Mutating a minibinder against an RlpA-like protein

Our target is the RlpA-like protein double-psi beta-barrel domain-containing protein from Exobasidiales.

Target sequence: MRLSTIALTLFAVGVSASMATEDLSPRSSAVASRDFERKIQARDPKKHHHKQRGDMLLTDAKFTWYGGGQLDAPACGGPTPNRNDRVVAVPTSSPAKCGDEVHLHHGGKMVKAKVVDYCSGCSDHQFDLTQGTFEALAALEVGELSGAHVRIIPQ

Starting binder, a minibinder of 64 residues: NYWEELVRAEQSRAGFIALAQRGLRELRERYEQNPSPENRRALREFIDFLRLQFRARGLPFRIQ

A model of the two together, with the target as the first chain:
Amino acid sequence: MRLSTIALTLFAVGVSASMATEDLSPRSSAVASRDFERKIQARDPKKHHHKQRGDMLLTDAKFTWYGGGQLDAPACGGPTPNRNDRVVAVPTSSPAKCGDEVHLHHGGKMVKAKVVDYCSGCSDHQFDLTQGTFEALAALEVGELSGAHVRIIPQ
Amino acid sequence: NYWEELVRAEQSRAGFIALAQRGLRELRERYEQNPSPENRRALREFIDFLRLQFRARGLPFRIQ
């Protein structure tokens, strides 16, 4: 049995590692600035209590298409997509996650798709589209679309 | 698995594609006849393996 290793990329959170000492009156602006940054993080947890996955823009993207038996057993779960379903496989390195909506832009055209799969053979900015999703942007014979961009809308 | 060993060993482009197609068809048929979690995972793992093998050989992964 071989387990697919999926590297989850965690968003960087600007959390001060030094929580051990508190509550000394700062004597200078430089000291107050460091203490202020730590205290803001500690004192306002509601403002920073959740990492929110906000919308993300990915430039210099490439779109390819996949189909047939390659659609089976999508990594996010669920049934085999149909060729005309608006769905996409994303790179394993991608900030796009299962169930996210993506807006796939190329040449002044856009199509919306749902992330249902991972593409273990894709480059970091390459998205593998169902044939119907790709056809909203260009004929399949084009093979790939470069210079694209993707807006990732976390769900 | 047995299909991965055959595919990995095949040196010719045409033979590699043919073995990939045959392995994928067999695992898909097995899953369709018995959609167990084990058969789903076997199919998924082979698809992942093929994506990497096609990339390594500089071939687009577009097979039925």
């Amino acid at each position: 049995m071989r387990l697919s290793t999926i590297a989850l990329t965690l968003f960087a959170v600007g959390v001060s590692a030094s929580m051990a000492t508190e509550d000394l009156s700062p004597r200078s602006s430089a000291v107050a600035s460091r203490d202020f940054e730590r205290k803001i993080q500690a004192r306002d947890p509601k403002k920073h209590h959740h990492k929110q996955r906000g919308d993300m823009l990915l430039t210099d993207a490439k779109f390819t298409w996949y189909g047939g038996g390659q659609l089976d057993a999508p990594a996010c779960g669920g049934p085999t997509p149909n060729r005309n379903d608006r769905v996409v496989a994303v790179p394993t390195s991608s900030p796009a996650k299962c169930g996210d909506e993506v807006h796939l832009h190329h040449g002044g055209k856009m199509v919306k798709a749902k992330v249902v799969d991972y593409c273990s053979g894709c480059s970091d900015h390459q998205f593998d589209l169902t044939q119907g999703t790709f056809e909203a942007l260009a004929a399949l014979e084009v093979g790939e679309l470069s210079g694209a961009h993707v807006r990732i809308i976390p769900q | 698995n047995y299909w991965e060993e055959l595919v990995r060993a095949e040196q010719s482009r045409a033979g590699f594609i043919a073995l990939a197609q045959r392995g994928l068809r067999e695992l898909r048929e097995r899953y369709e006849q018995n959609p167990s979690p084990e058969n789903r995972r076997a199919l998924r793992e082979f698809i992942d393996f093929l994506r990497l093998q096609f990339r390594a050989r500089g071939l687009p992964f577009r097979i039925q």

Every structure and outcome here is computed rather than measured.

1. We begin with R51→H, in the binder's third helix, where the arginine lies against target C119 and forms a salt bridge with target D128. Swapping in histidine is predicted to leave us a weaker binder. H51 touches target S120 instead, and binder D48 loses its backbone hydrogen bond to that serine. The shorter, mostly neutral side chain seems not to make up for these losses here, so we keep the starting design.

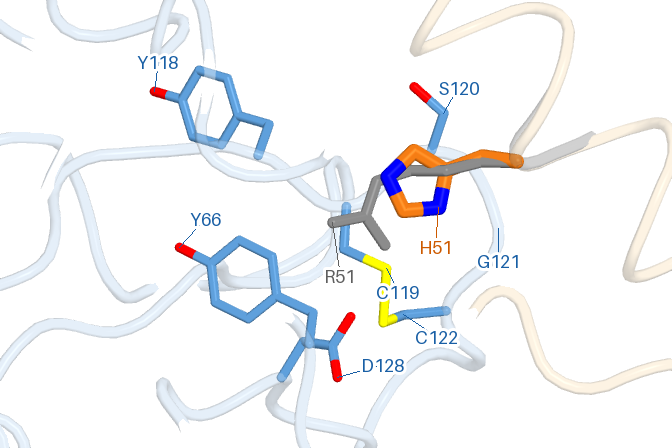
R51→H near target C119, S120 and D128, with the old side chain gray, the new one orange and target residues blue. These views use one predicted model apiece and draw its polar contacts as dashes; the text goes by what most predictions agree on, which may be fewer bonds.

2. Next is L24→H, in the second helix, where the leucine rests on target G69. Per the model, this probably enhances recognition of the target. Histidine keeps that contact and adds hydrogen bonds to G69's backbone and to target D72, while binder I63 gains a backbone pairing with G69. A polar ring plausibly suits this exposed backbone and acid better than leucine can. This becomes the best design so far.

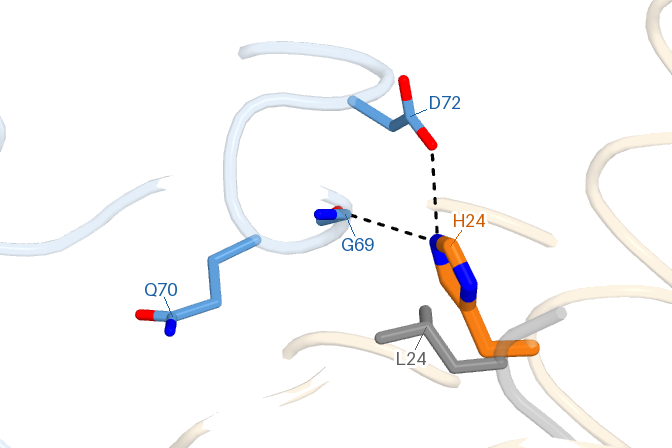
L24→H beside target G69, Q70 and D72.

3. We now try H24→Y, replacing the histidine that hydrogen-bonds to target G69 and D72. This is likely a setback. Tyrosine still touches G69 and bonds to D72, but the bond to G69's backbone goes, and binder R51 and R55 pack less against target G121. The longer ring may be unable to satisfy both partners. H24 stays.

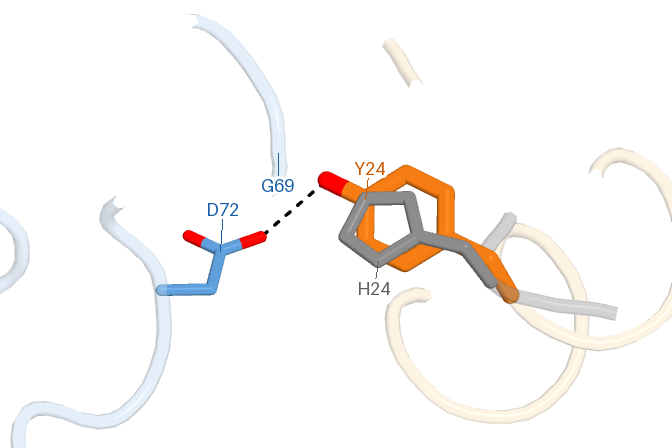
H24→Y with target G69 and D72.

4. In the third helix, I47→V trims an isoleucine that sits against target D72. The mutation is predicted to compromise affinity severely. Valine touches target Q70 instead. It is only one carbon smaller, which suggests that a close fit against D72 matters, and we keep I47.

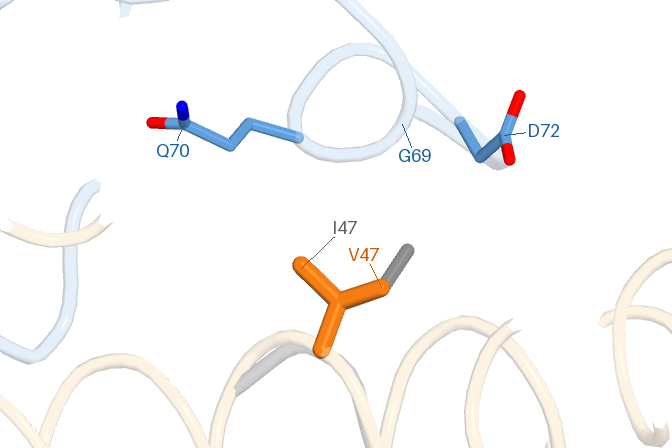
I47→V near target G69, Q70 and D72.

5. A turn earlier comes R44→Y. This arginine lies along target A73 and A75, forms a salt bridge with D117 and hydrogen-bonds to the backbone of Y118. With tyrosine swapped in, we expect a far weaker binder. The model finds no reliable placement for it, so we cannot read new contacts. Presumably a rigid, neutral ring cannot replace the flexible, charged reach to D117. R44 stays.

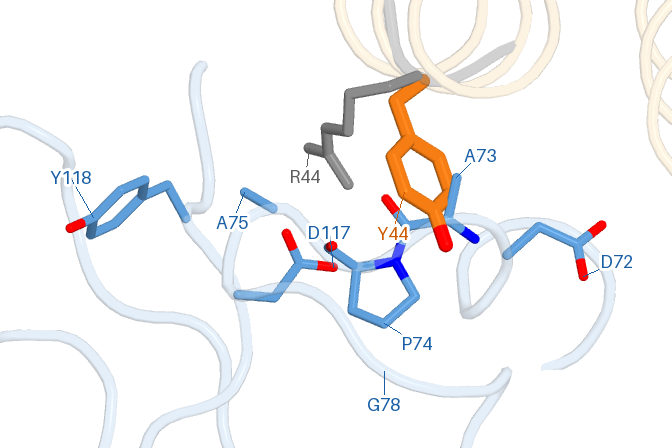
R44→Y laid onto the earlier design's pose, near target A73, A75, D117 and Y118.

6. L52→F changes a third-helix leucine that only grazes target S120 and G121. Per the model, recognition probably remains intact. Phenylalanine makes no lasting contact with the target, and binder R55 loses its packing against G121. The position appears peripheral, and with nothing gained we keep L52.

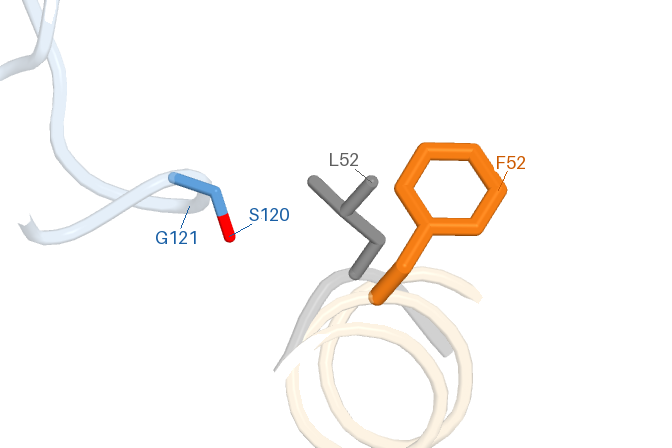
L52→F beside target S120 and G121.

7. Now consider R40→G, also in the third helix. The arginine contacts target A73 and G77 and hydrogen-bonds to the backbone of P74 and G78. The mutation is likely a major setback, and the predicted binding arrangement becomes uncertain. Glycine has no side chain to reach that loop and may also loosen the helix, so we keep R40.

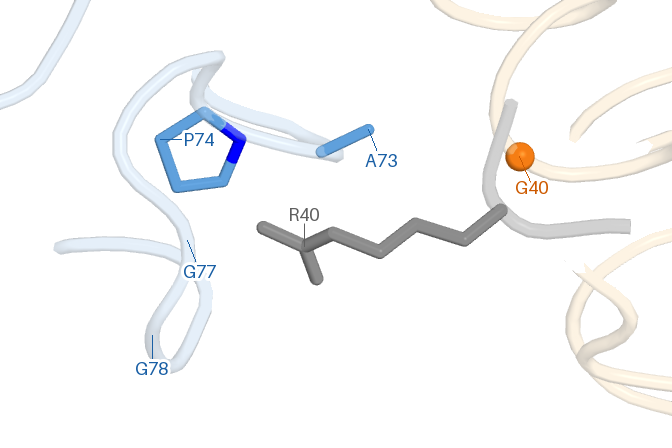
R40→G with target A73, P74, G77 and G78.

8. Back in the second helix, R28→Q replaces an arginine that forms a salt bridge with target D72. The mutation sharply compromises predicted affinity. Glutamine only brushes the aspartate, probably because it is shorter and lacks the complementary charge. R28 stays.

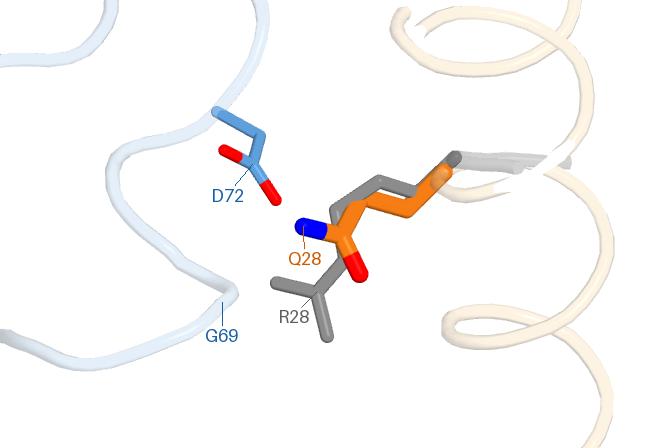
R28→Q near target G69 and D72.

9. This step combines R55→K and L59→I. R55, in the third helix, touches target G121 and hydrogen-bonds to its backbone, while L59, in the following loop, has no consistent target contact. Swapping in the pair is predicted to give a stronger binder. The binder shifts on the target, but lysine makes the same contacts and I59 remains disengaged. The contacts don't explain the gain, and we cannot credit either mutation alone. Both join the best design so far.

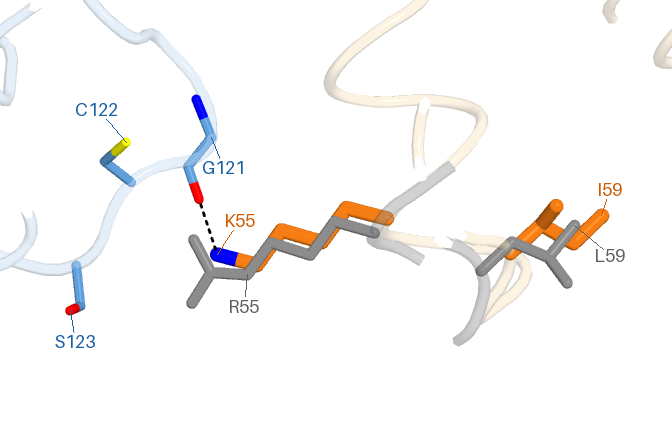
R55→K and L59→I, with target G121, C122 and S123.

10. In the binder's tail we try I63→Q. The isoleucine rests against target G69, and their backbones are hydrogen-bonded. Per the model, this probably impairs recognition badly. The binder repositions, Q63 has no stable contact, and neighboring Q64 loses its own backbone bond to G69. Glutamine has the same backbone atoms, so the branched, hydrophobic side chain may be what holds the tail in place. We keep I63.

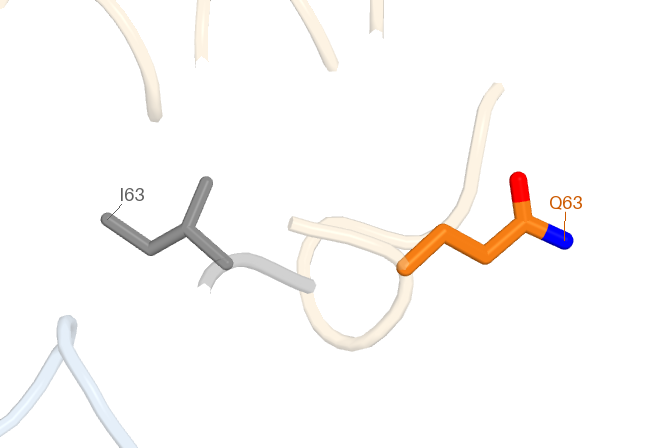
I63→Q, with the old binder laid onto the new pose and no target residue close enough to draw.

11. Here we pair R28→N with L43→R. R28 forms the salt bridge with target D72, and L43, in the third helix, lies against target D72 and A73. Together they are likely a large setback, with no trustworthy complex to inspect. Losing the bridge or the leucine's fit could be responsible, but this step cannot separate them. We keep neither.

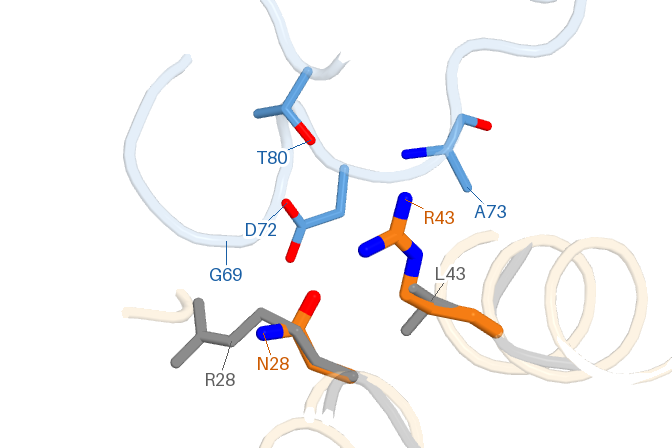
R28→N and L43→R laid onto the earlier design's pose, near target D72 and A73.

12. F61→Y adds a hydroxyl to a tail residue that touches target Q70 and hydrogen-bonds to it through the backbone. The mutation is expected to spare affinity. Tyrosine keeps both interactions, though binder R51 and I63 lose some packing. The hydroxyl apparently adds nothing useful, so F61 stays.

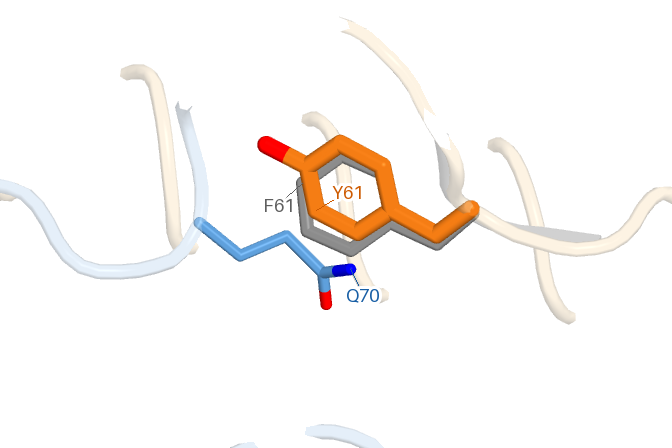
F61→Y beside target Q70.

13. We return to R51→H, now in a binder carrying H24, K55 and I59. Here the arginine lies along target C119, S120 and G121 and still bridges to D128. Swapping in histidine is predicted to leave us a stronger binder. The binder shifts, and H51 touches only G121. The salt bridge is lost just as in step 1, so these contacts don't explain the reversal; the intervening mutations may allow a seating that suits the smaller residue. H51 joins the best design so far.

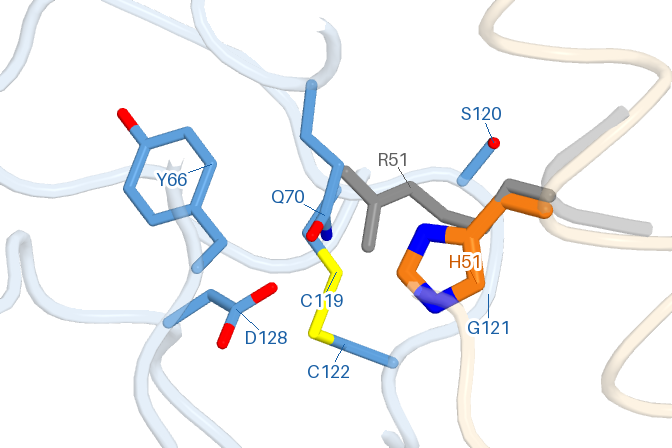
R51→H near target C119, S120, G121 and D128.

14. Now we take L43→R alone, replacing the leucine against target D72 and A73. Per the model, it probably impairs recognition severely. Arginine gains a salt bridge with D72 but loses A73, while binder H24 loses its bond to the backbone of target G69 and binder R28 its packing against D72. Another long, positive side chain may crowd a site that is already well served. L43 stays.

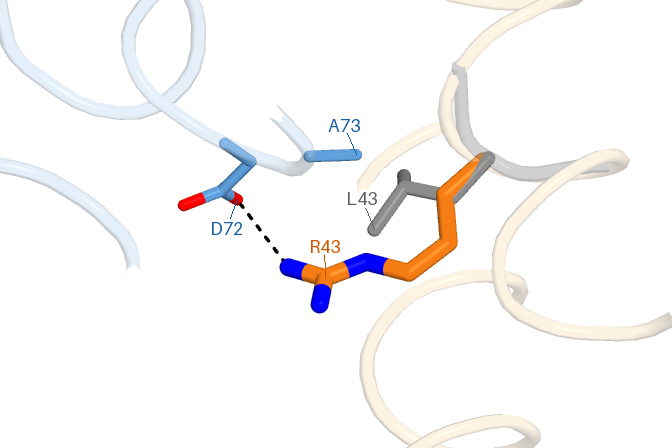
L43→R with target D72 and A73.

15. R40→D puts an acid in place of the arginine that hydrogen-bonds to the backbone of target P74 and G78. This is likely a serious setback, and the model cannot place the binder with confidence. Like glycine, aspartate lacks the length and the hydrogen-bond donors that this loop's carbonyls seem to need. We keep R40.

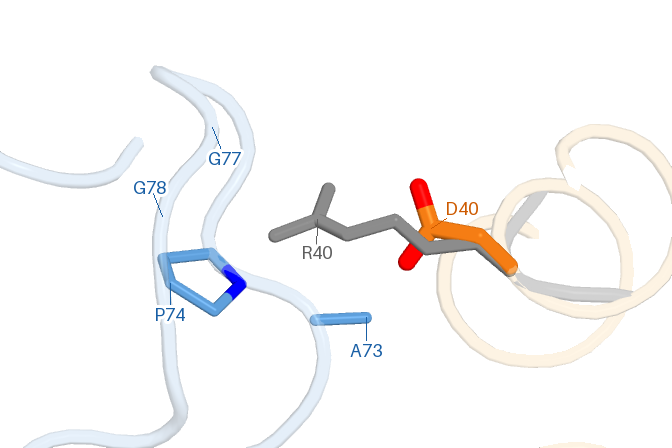
R40→D laid onto the earlier design's pose, near target A73, P74, G77 and G78.

16. We try R28→N alone, where the arginine touches target D72 and forms a salt bridge with it. The mutation greatly compromises predicted affinity, leaving no dependable bound arrangement. As with glutamine, a shorter, neutral amide probably cannot stand in for that charge pair. R28 stays.

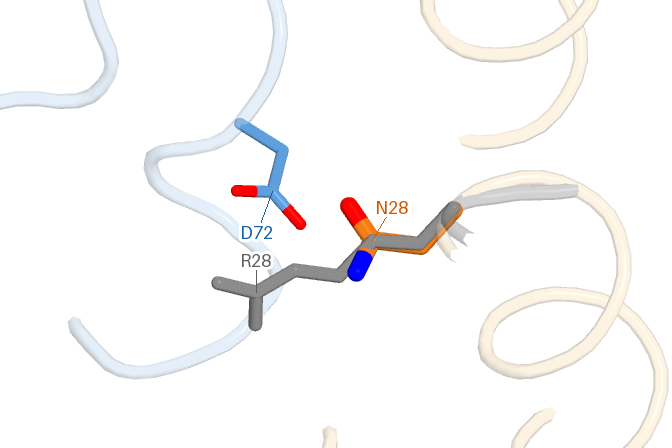
R28→N laid onto the earlier design's pose, beside target D72.

The best design overall comes from step 13 and carries L24→H, R51→H, R55→K and L59→I. It is predicted to bind far better than the starting design, with a confidently modelled interface.

Final binder: NYWEELVRAEQSRAGFIALAQRGHRELRERYEQNPSPENRRALREFIDFLHLQFKARGIPFRIQ

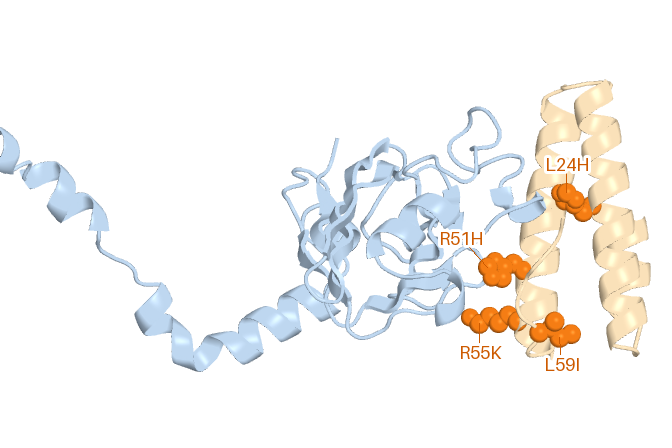
The whole final complex, with the target pale blue, the binder pale orange and side chains that differ from the start as orange spheres.

So what does this target want? The predictions favor a binder built around the target's stretch from G69 to G78, especially D72. At binder position 24, they favor histidine, which bonds to both G69 and D72, over leucine or tyrosine. They favor arginine at 28 for the salt bridge to D72, with hydrophobic L43 and I47 fitted closely against that same aspartate. Long, positive side chains also suit binder position 40, which reaches the backbone of target P74 and G78, and position 44, which pairs with target D117.

In the binder's tail, the predictions favor isoleucine at 63 against target G69, and accept either phenylalanine or tyrosine at 61 against target Q70. The binder's side facing target G121 looks more adaptable: position 52 tolerates a larger residue, K55 is favored together with I59, and H51 only once the other mutations are present.

They argue against giving up the binder's arginines at 28, 40 or 44, shrinking I47, making position 63 polar or putting arginine at 43. A new salt bridge can come with a worse design and a lost one with a better design, so we judge each mutation in the binder that carries it.